# Side-chain chemistry at an oxidoreductase dimerisation domain

How does a small protein cover a surface that is part oily and part charged? Nonpolar groups favor burial, while charges and backbone polar groups need partners if they are to give up water. Our target, a pyridine nucleotide-disulphide oxidoreductase dimerisation domain-containing protein from Pseudomonadota, poses both demands to a 70-residue minibinder. Every structure and outcome here is a model prediction, not an experimental measurement.

Target: MDYANVPTAVFSTPPVGAVGLTEAEAAQRGEIDVYVSSFKPLKHTLTGRAERTMMKLVVDRASQRVLGLHMVGADAPEIVQGFAVALKCGATKRDFDATVGIHPTAAEEFVTLREKRN

Starting binder: GLIDRVTDAEFLAALRLHARRAYAREFRRRGEGYDPFAGFTVAELRRYWRENRDPAFMRALREYRREQAQ

Predicted structure:
């Protein structure tokens, strides 16, 4: 069993979810690409709330495998739970980019995320 | 703002204080070594809390600073 890909979550405010390696862990193994987005989910915009969500992908540069996926914000546990299967299956950033997002959802940001932090 | 003026160490200590309060059940289940924010850098976390200035976190930050001043 690959314990590195066990999803975790906290359900308090703000919710937090994670699966795979942290940026620090992944960087010890090789060169990585890091993608980060901070945005206000459309659901919260419609209610007038100012809460934002932050999402992060940690990608192995050579193989393009998504090594880690991290989220803080509303619905993080449910969204991360779904993506955990993708990481278990060895999904790449290319696989994420090729996935059509369901608009409007917060989760689509993980497959539309393009801002590389480096 | 205050979030921008504190050191990384002060910010992270305040965030841990906040997390212990907000996620008390999860800390009991997972132990004191648990870090729900391990996936993010301090810069990313500062940005999050700067943009989502949660009153409970801000109280934890001010409380931590008062205790250090004593």

Each trial makes one edit to the reference, the best binder so far. Edited positions always belong to the binder.

## Helix 3 and the amino terminus

Trial 1 is Tyr48Leu. In helix 3, Tyr48 rests against target Pro14, Met54 and Val72 and hydrogen-bonds to the target's Arg52 backbone. Calculations indicate that the edit disfavors complex formation, so it is dropped. Leucine keeps the nonpolar contacts and adds target Thr53, but its own hydrogen bond disappears, as do those of binder Ala22 and Tyr23. A branched chain may seat the binder differently from a flat ring.

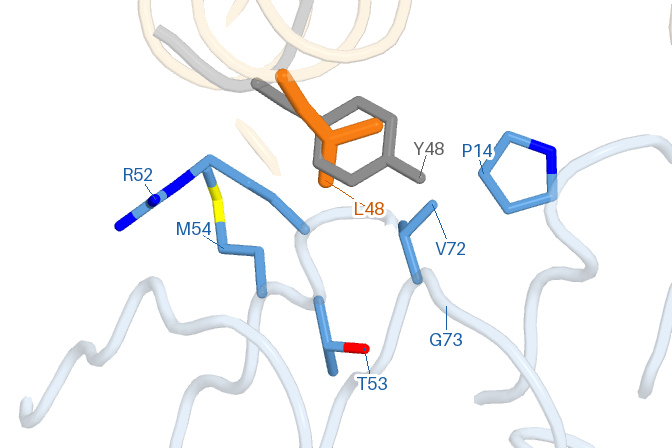
Tyr48Leu near target Pro14, Met54 and Val72, with the old side chain gray, the new one orange and target residues blue. In every panel, a dashed line is a polar contact in that particular model; a bond that most other predictions lack is treated as absent in the text.

Trial 2, Ile3Val, alters an amino-terminal loop residue with no lasting target contact. Predicted affinity is conserved, and the reference stands. Valine also stays clear of the target, and two contacts lost elsewhere appear to cost little.

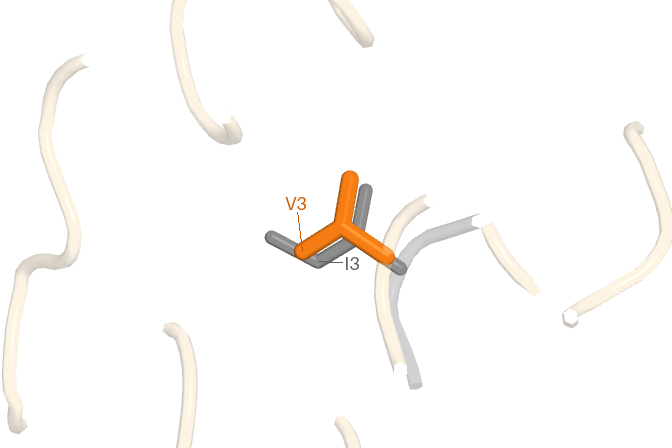
Ile3Val, with no target residue near enough to draw.

Trial 3 is Glu44Leu. This helix 3 glutamate forms salt bridges with target Lys56 and Arg117, touches target Met54, and lies near the like charge of target Glu23. The predicted effect is strongly unfavorable, and the edit is discarded. The variant has no reliable placement on the target. Losing two salt bridges probably outweighs any relief from repulsion.

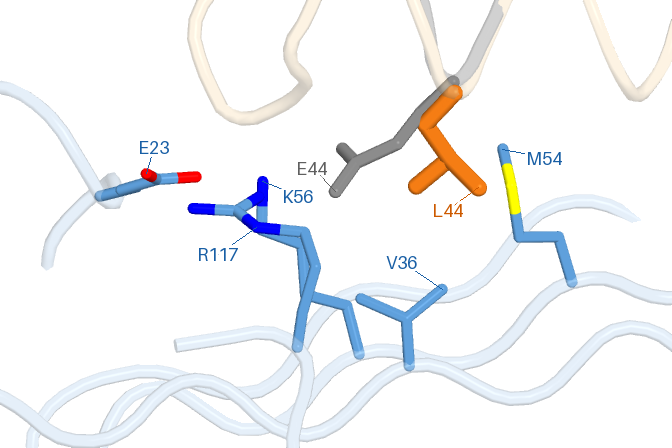
Glu44Leu overlaid on the earlier pose, near target Glu23, Lys56 and Arg117.

## Around the target's Pro14 loop

Trial 4 is His18Phe, in helix 1, where histidine only grazes target Thr13 and Pro14. Set against the reference, the variant is a stronger predicted binder and becomes the new reference. Phenylalanine settles against Pro14, plausibly because a nonpolar aromatic face suits the proline ring. Binder Arg30 also trades a hydrogen bond to target Ala9 for contact with target Thr8.

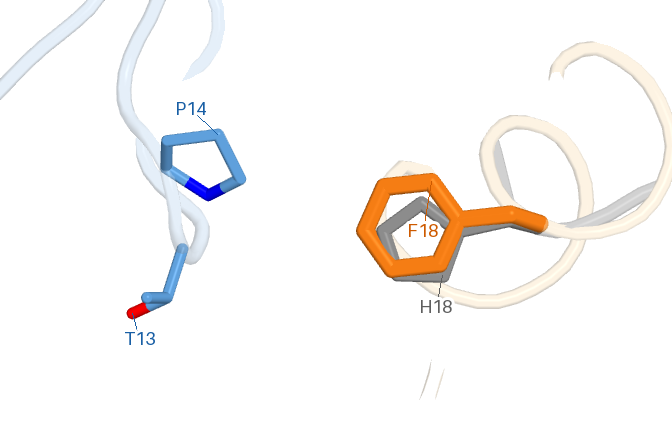
His18Phe beside target Thr13 and Pro14.

Trial 5 is Tyr23Leu. This loop tyrosine covers target Val10 and Ser12 and hydrogen-bonds to the target's Pro14 backbone. The calculations find complex formation disfavored, so tyrosine stays. Leucine retains the packing but cannot form that bond, and binder Ala22 loses its own to target Ser12. The hydroxyl may anchor this segment, although the ring could matter too.

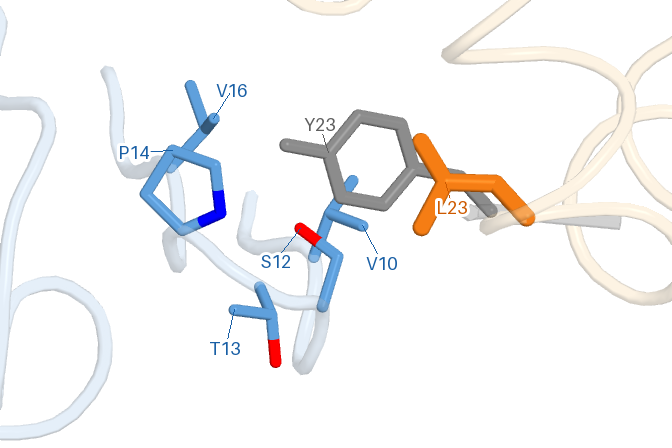
Tyr23Leu among target Val10, Ser12 and Pro14.

## The target's Met54 patch and its charged rim

Trial 6, Glu51Asp, shortens a helix 3 side chain that hydrogen-bonds to target Ser38 and forms a salt bridge with target Arg52. Computed affinity is essentially unchanged, and the reference is kept. Aspartate still touches Arg52 but makes neither polar interaction. Perhaps water competes well for these partners, leaving the bonds little net value.

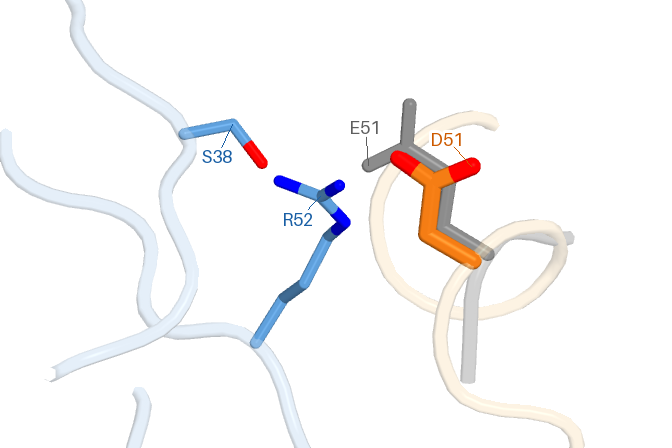
Glu51Asp near target Ser38 and Arg52.

Trial 7 is Phe40Met. From a loop, Phe40 nestles among target Met54, Lys56, His70, Met71 and Val72. The effect on predicted binding is unfavorable, and phenylalanine stays. Methionine reaches the same residues, so the contacts alone do not explain the loss. A rigid ring may fill this space better than a flexible chain.

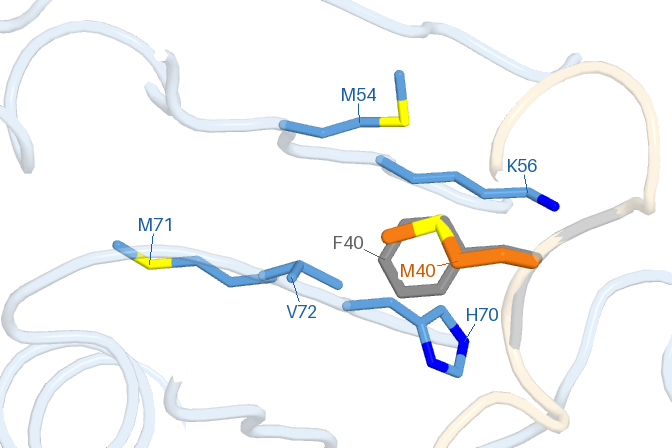
Phe40Met among target Met54, Lys56, His70, Met71 and Val72.

Trial 8, Tyr48His, returns to the tyrosine that lies on target Pro14, Met54 and Val72 and bonds to the target's Arg52 backbone. The variant is predicted to bind about as well as the reference, which stands. Histidine keeps only Met54 and Val72. Since it lacks the hydrogen bond just as leucine does, a flat ring seems more important here than that bond.

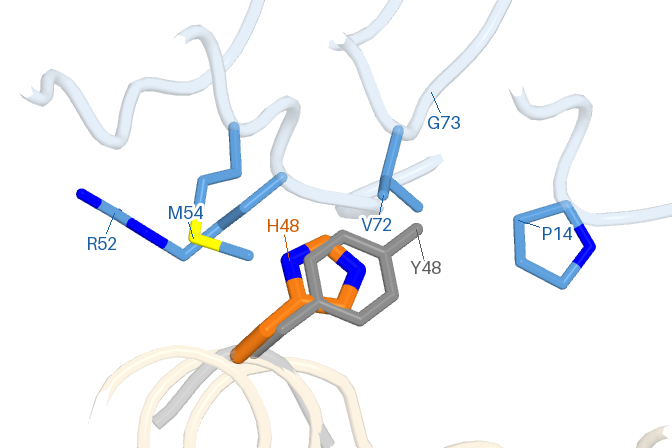
Tyr48His near target Pro14, Arg52, Met54 and Val72.

Trial 9 repeats Glu44Leu, now with Phe18 present, again removing the partner of target Lys56 and Arg117. Calculations indicate that complex formation is strongly disfavored, and glutamate stays. Once more no dependable pose emerges, suggesting that better packing at target Pro14 cannot replace this charge pairing.

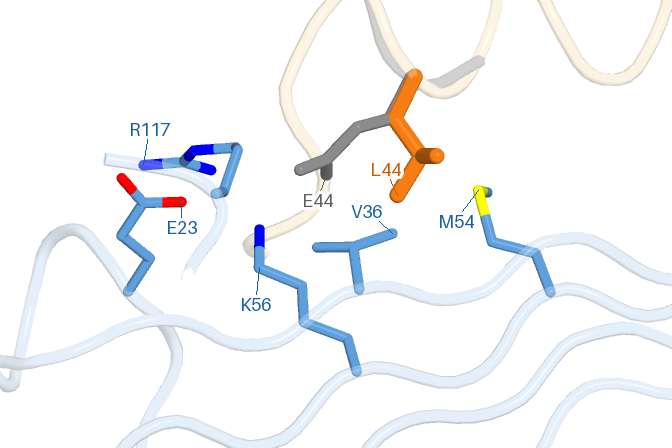
Glu44Leu superimposed on the earlier pose, beside target Met54, Lys56 and Arg117.

## The flanks of the interface

Trial 10 is Glu26Asp, in helix 2, where glutamate leans on target Val10. Modelled affinity is conserved, leaving the reference unchanged. Aspartate still reaches Val10, so the extra methylene appears unnecessary, and binder Arg30 leaves target Thr8 without evident cost.

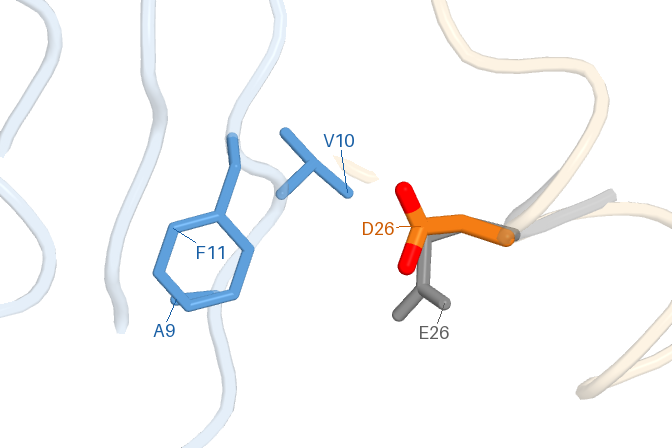
Glu26Asp beside target Ala9, Val10 and Phe11.

Trial 11, Arg47Glu, reverses the charge of a helix 3 residue that just brushes target Ser38. The predicted effect is neutral, and arginine remains. Glutamate finds no steady partner, while binder Glu51 loses its bonds to target Ser38 and Arg52. As in trial 6, those bonds look dispensable.

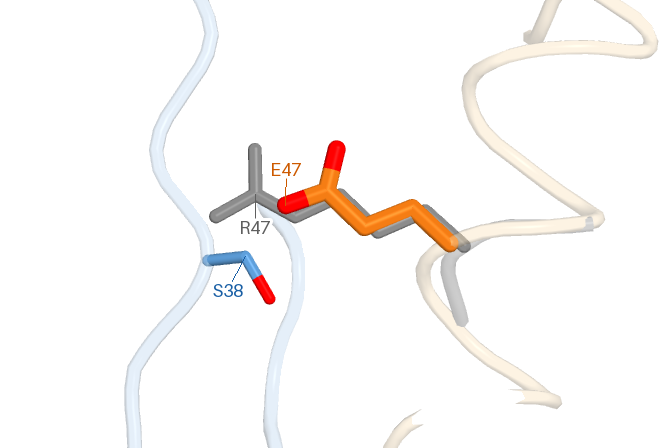
Arg47Glu near target Ser38.

Trial 12, Arg47Met, removes the charge from the same residue at the edge of target Ser38. The variant is an equivalent binder in the prediction and is not adopted. Methionine does lie against Ser38, but a small polar residue probably offers little hydrophobic reward.

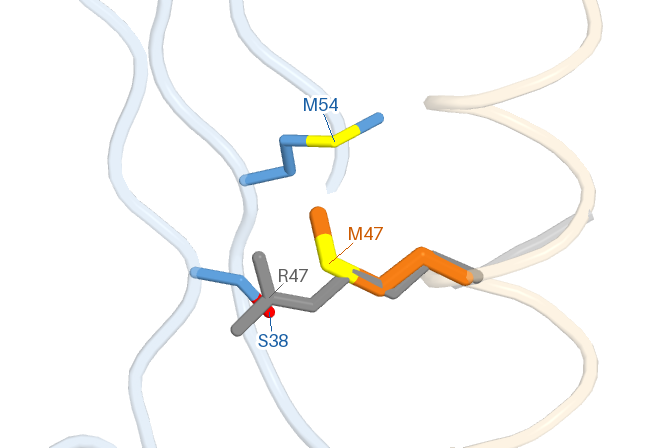
Arg47Met near target Ser38 and Met54.

Trial 13, Phe18Trp, enlarges the ring resting on target Pro14. By calculation, the edit disfavors complex formation, so Phe18 stays. Tryptophan still meets Pro14, and contacts elsewhere are both gained and lost, giving no clear explanation. With histidine also poorer, the position may prefer a medium-sized ring without polar atoms.

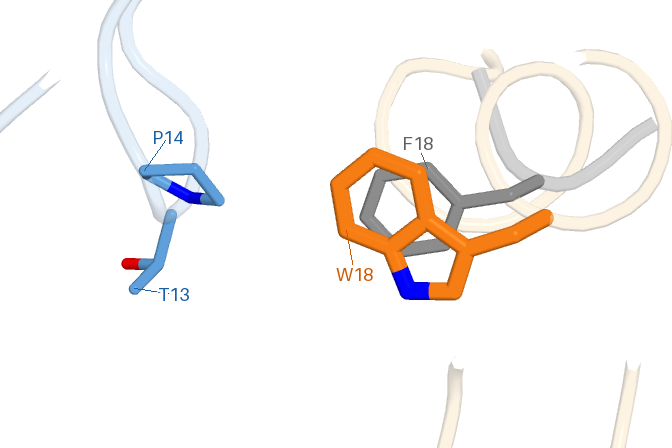
Phe18Trp beside target Thr13 and Pro14.

Trial 14 is Tyr34Phe, at a loop residue touching target Val10. Expected affinity is about the same, and the reference holds. Phenylalanine preserves the contact, implying that the hydroxyl contributes little.

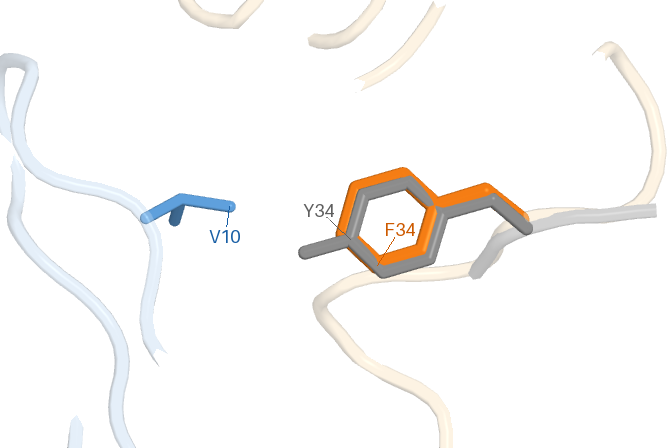
Tyr34Phe against target Val10.

## Helix 3 beside target Met54 and Pro14

Trial 15 is Leu45Ala, where leucine makes only glancing contact with target Met54. The predicted effect is favorable, and the variant becomes the reference. Alanine has no steady target contact, but binder Arg47 now reaches Met54. Less bulk may let the helix settle differently, helped perhaps by alanine's preference for helices.

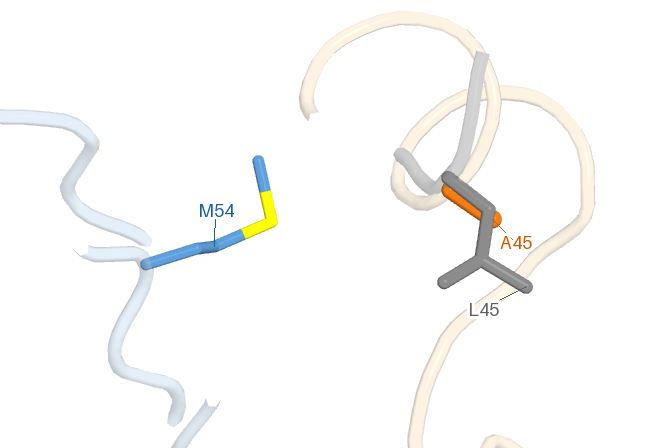
Leu45Ala near target Met54.

Trial 16, Trp49Phe, shrinks a ring that lies against target Pro14. Compared with the reference, the variant is a stronger predicted binder and is kept. Phenylalanine makes no lasting target contact, so new packing does not explain the gain. Tryptophan may have crowded a proline already flanked by binder Phe18 and Tyr48.

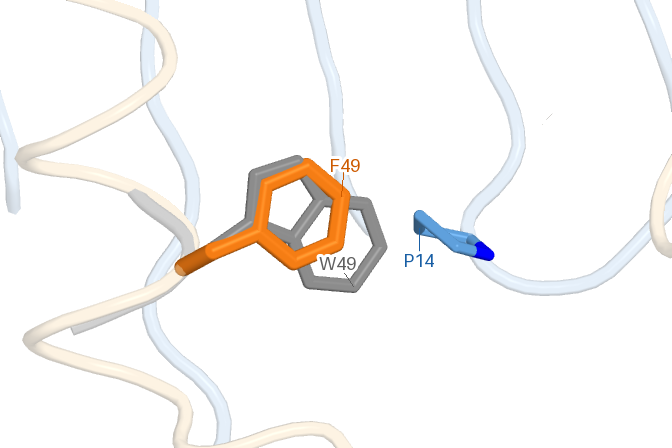
Trp49Phe near target Pro14.

## The interface as a whole

The best design combines His18Phe, Leu45Ala and Trp49Phe. Its modelled interface is confident, and it is predicted to bind far better than the starting design.

Final binder: GLIDRVTDAEFLAALRLFARRAYAREFRRRGEGYDPFAGFTVAEARRYFRENRDPAFMRALREYRREQAQ

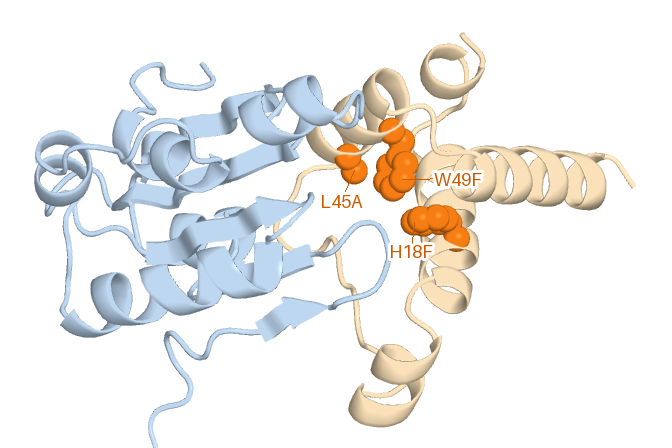
The final complex, with the target pale blue, the binder pale orange and the changed side chains as orange spheres.

The predictions favor a binder that combines charge pairing with well-fitted rings. Glu44 supplies the negative charge for target Lys56 and Arg117. Phe40 and a flat ring at position 48, tyrosine or histidine, cover target Met54 and Val72. Phe18 rests on target Pro14, while Tyr23 bonds to that proline's backbone.

Smaller side chains are favored at binder positions 45 and 49, even at the price of direct contact, and positions 3, 26, 34, 47 and 51 tolerate the edits tried. The predictions argue above all against leucine in place of Glu44, and also against replacing the rings at 23, 40 and 48 with the aliphatic chains tested, or placing tryptophan at 18 or 49.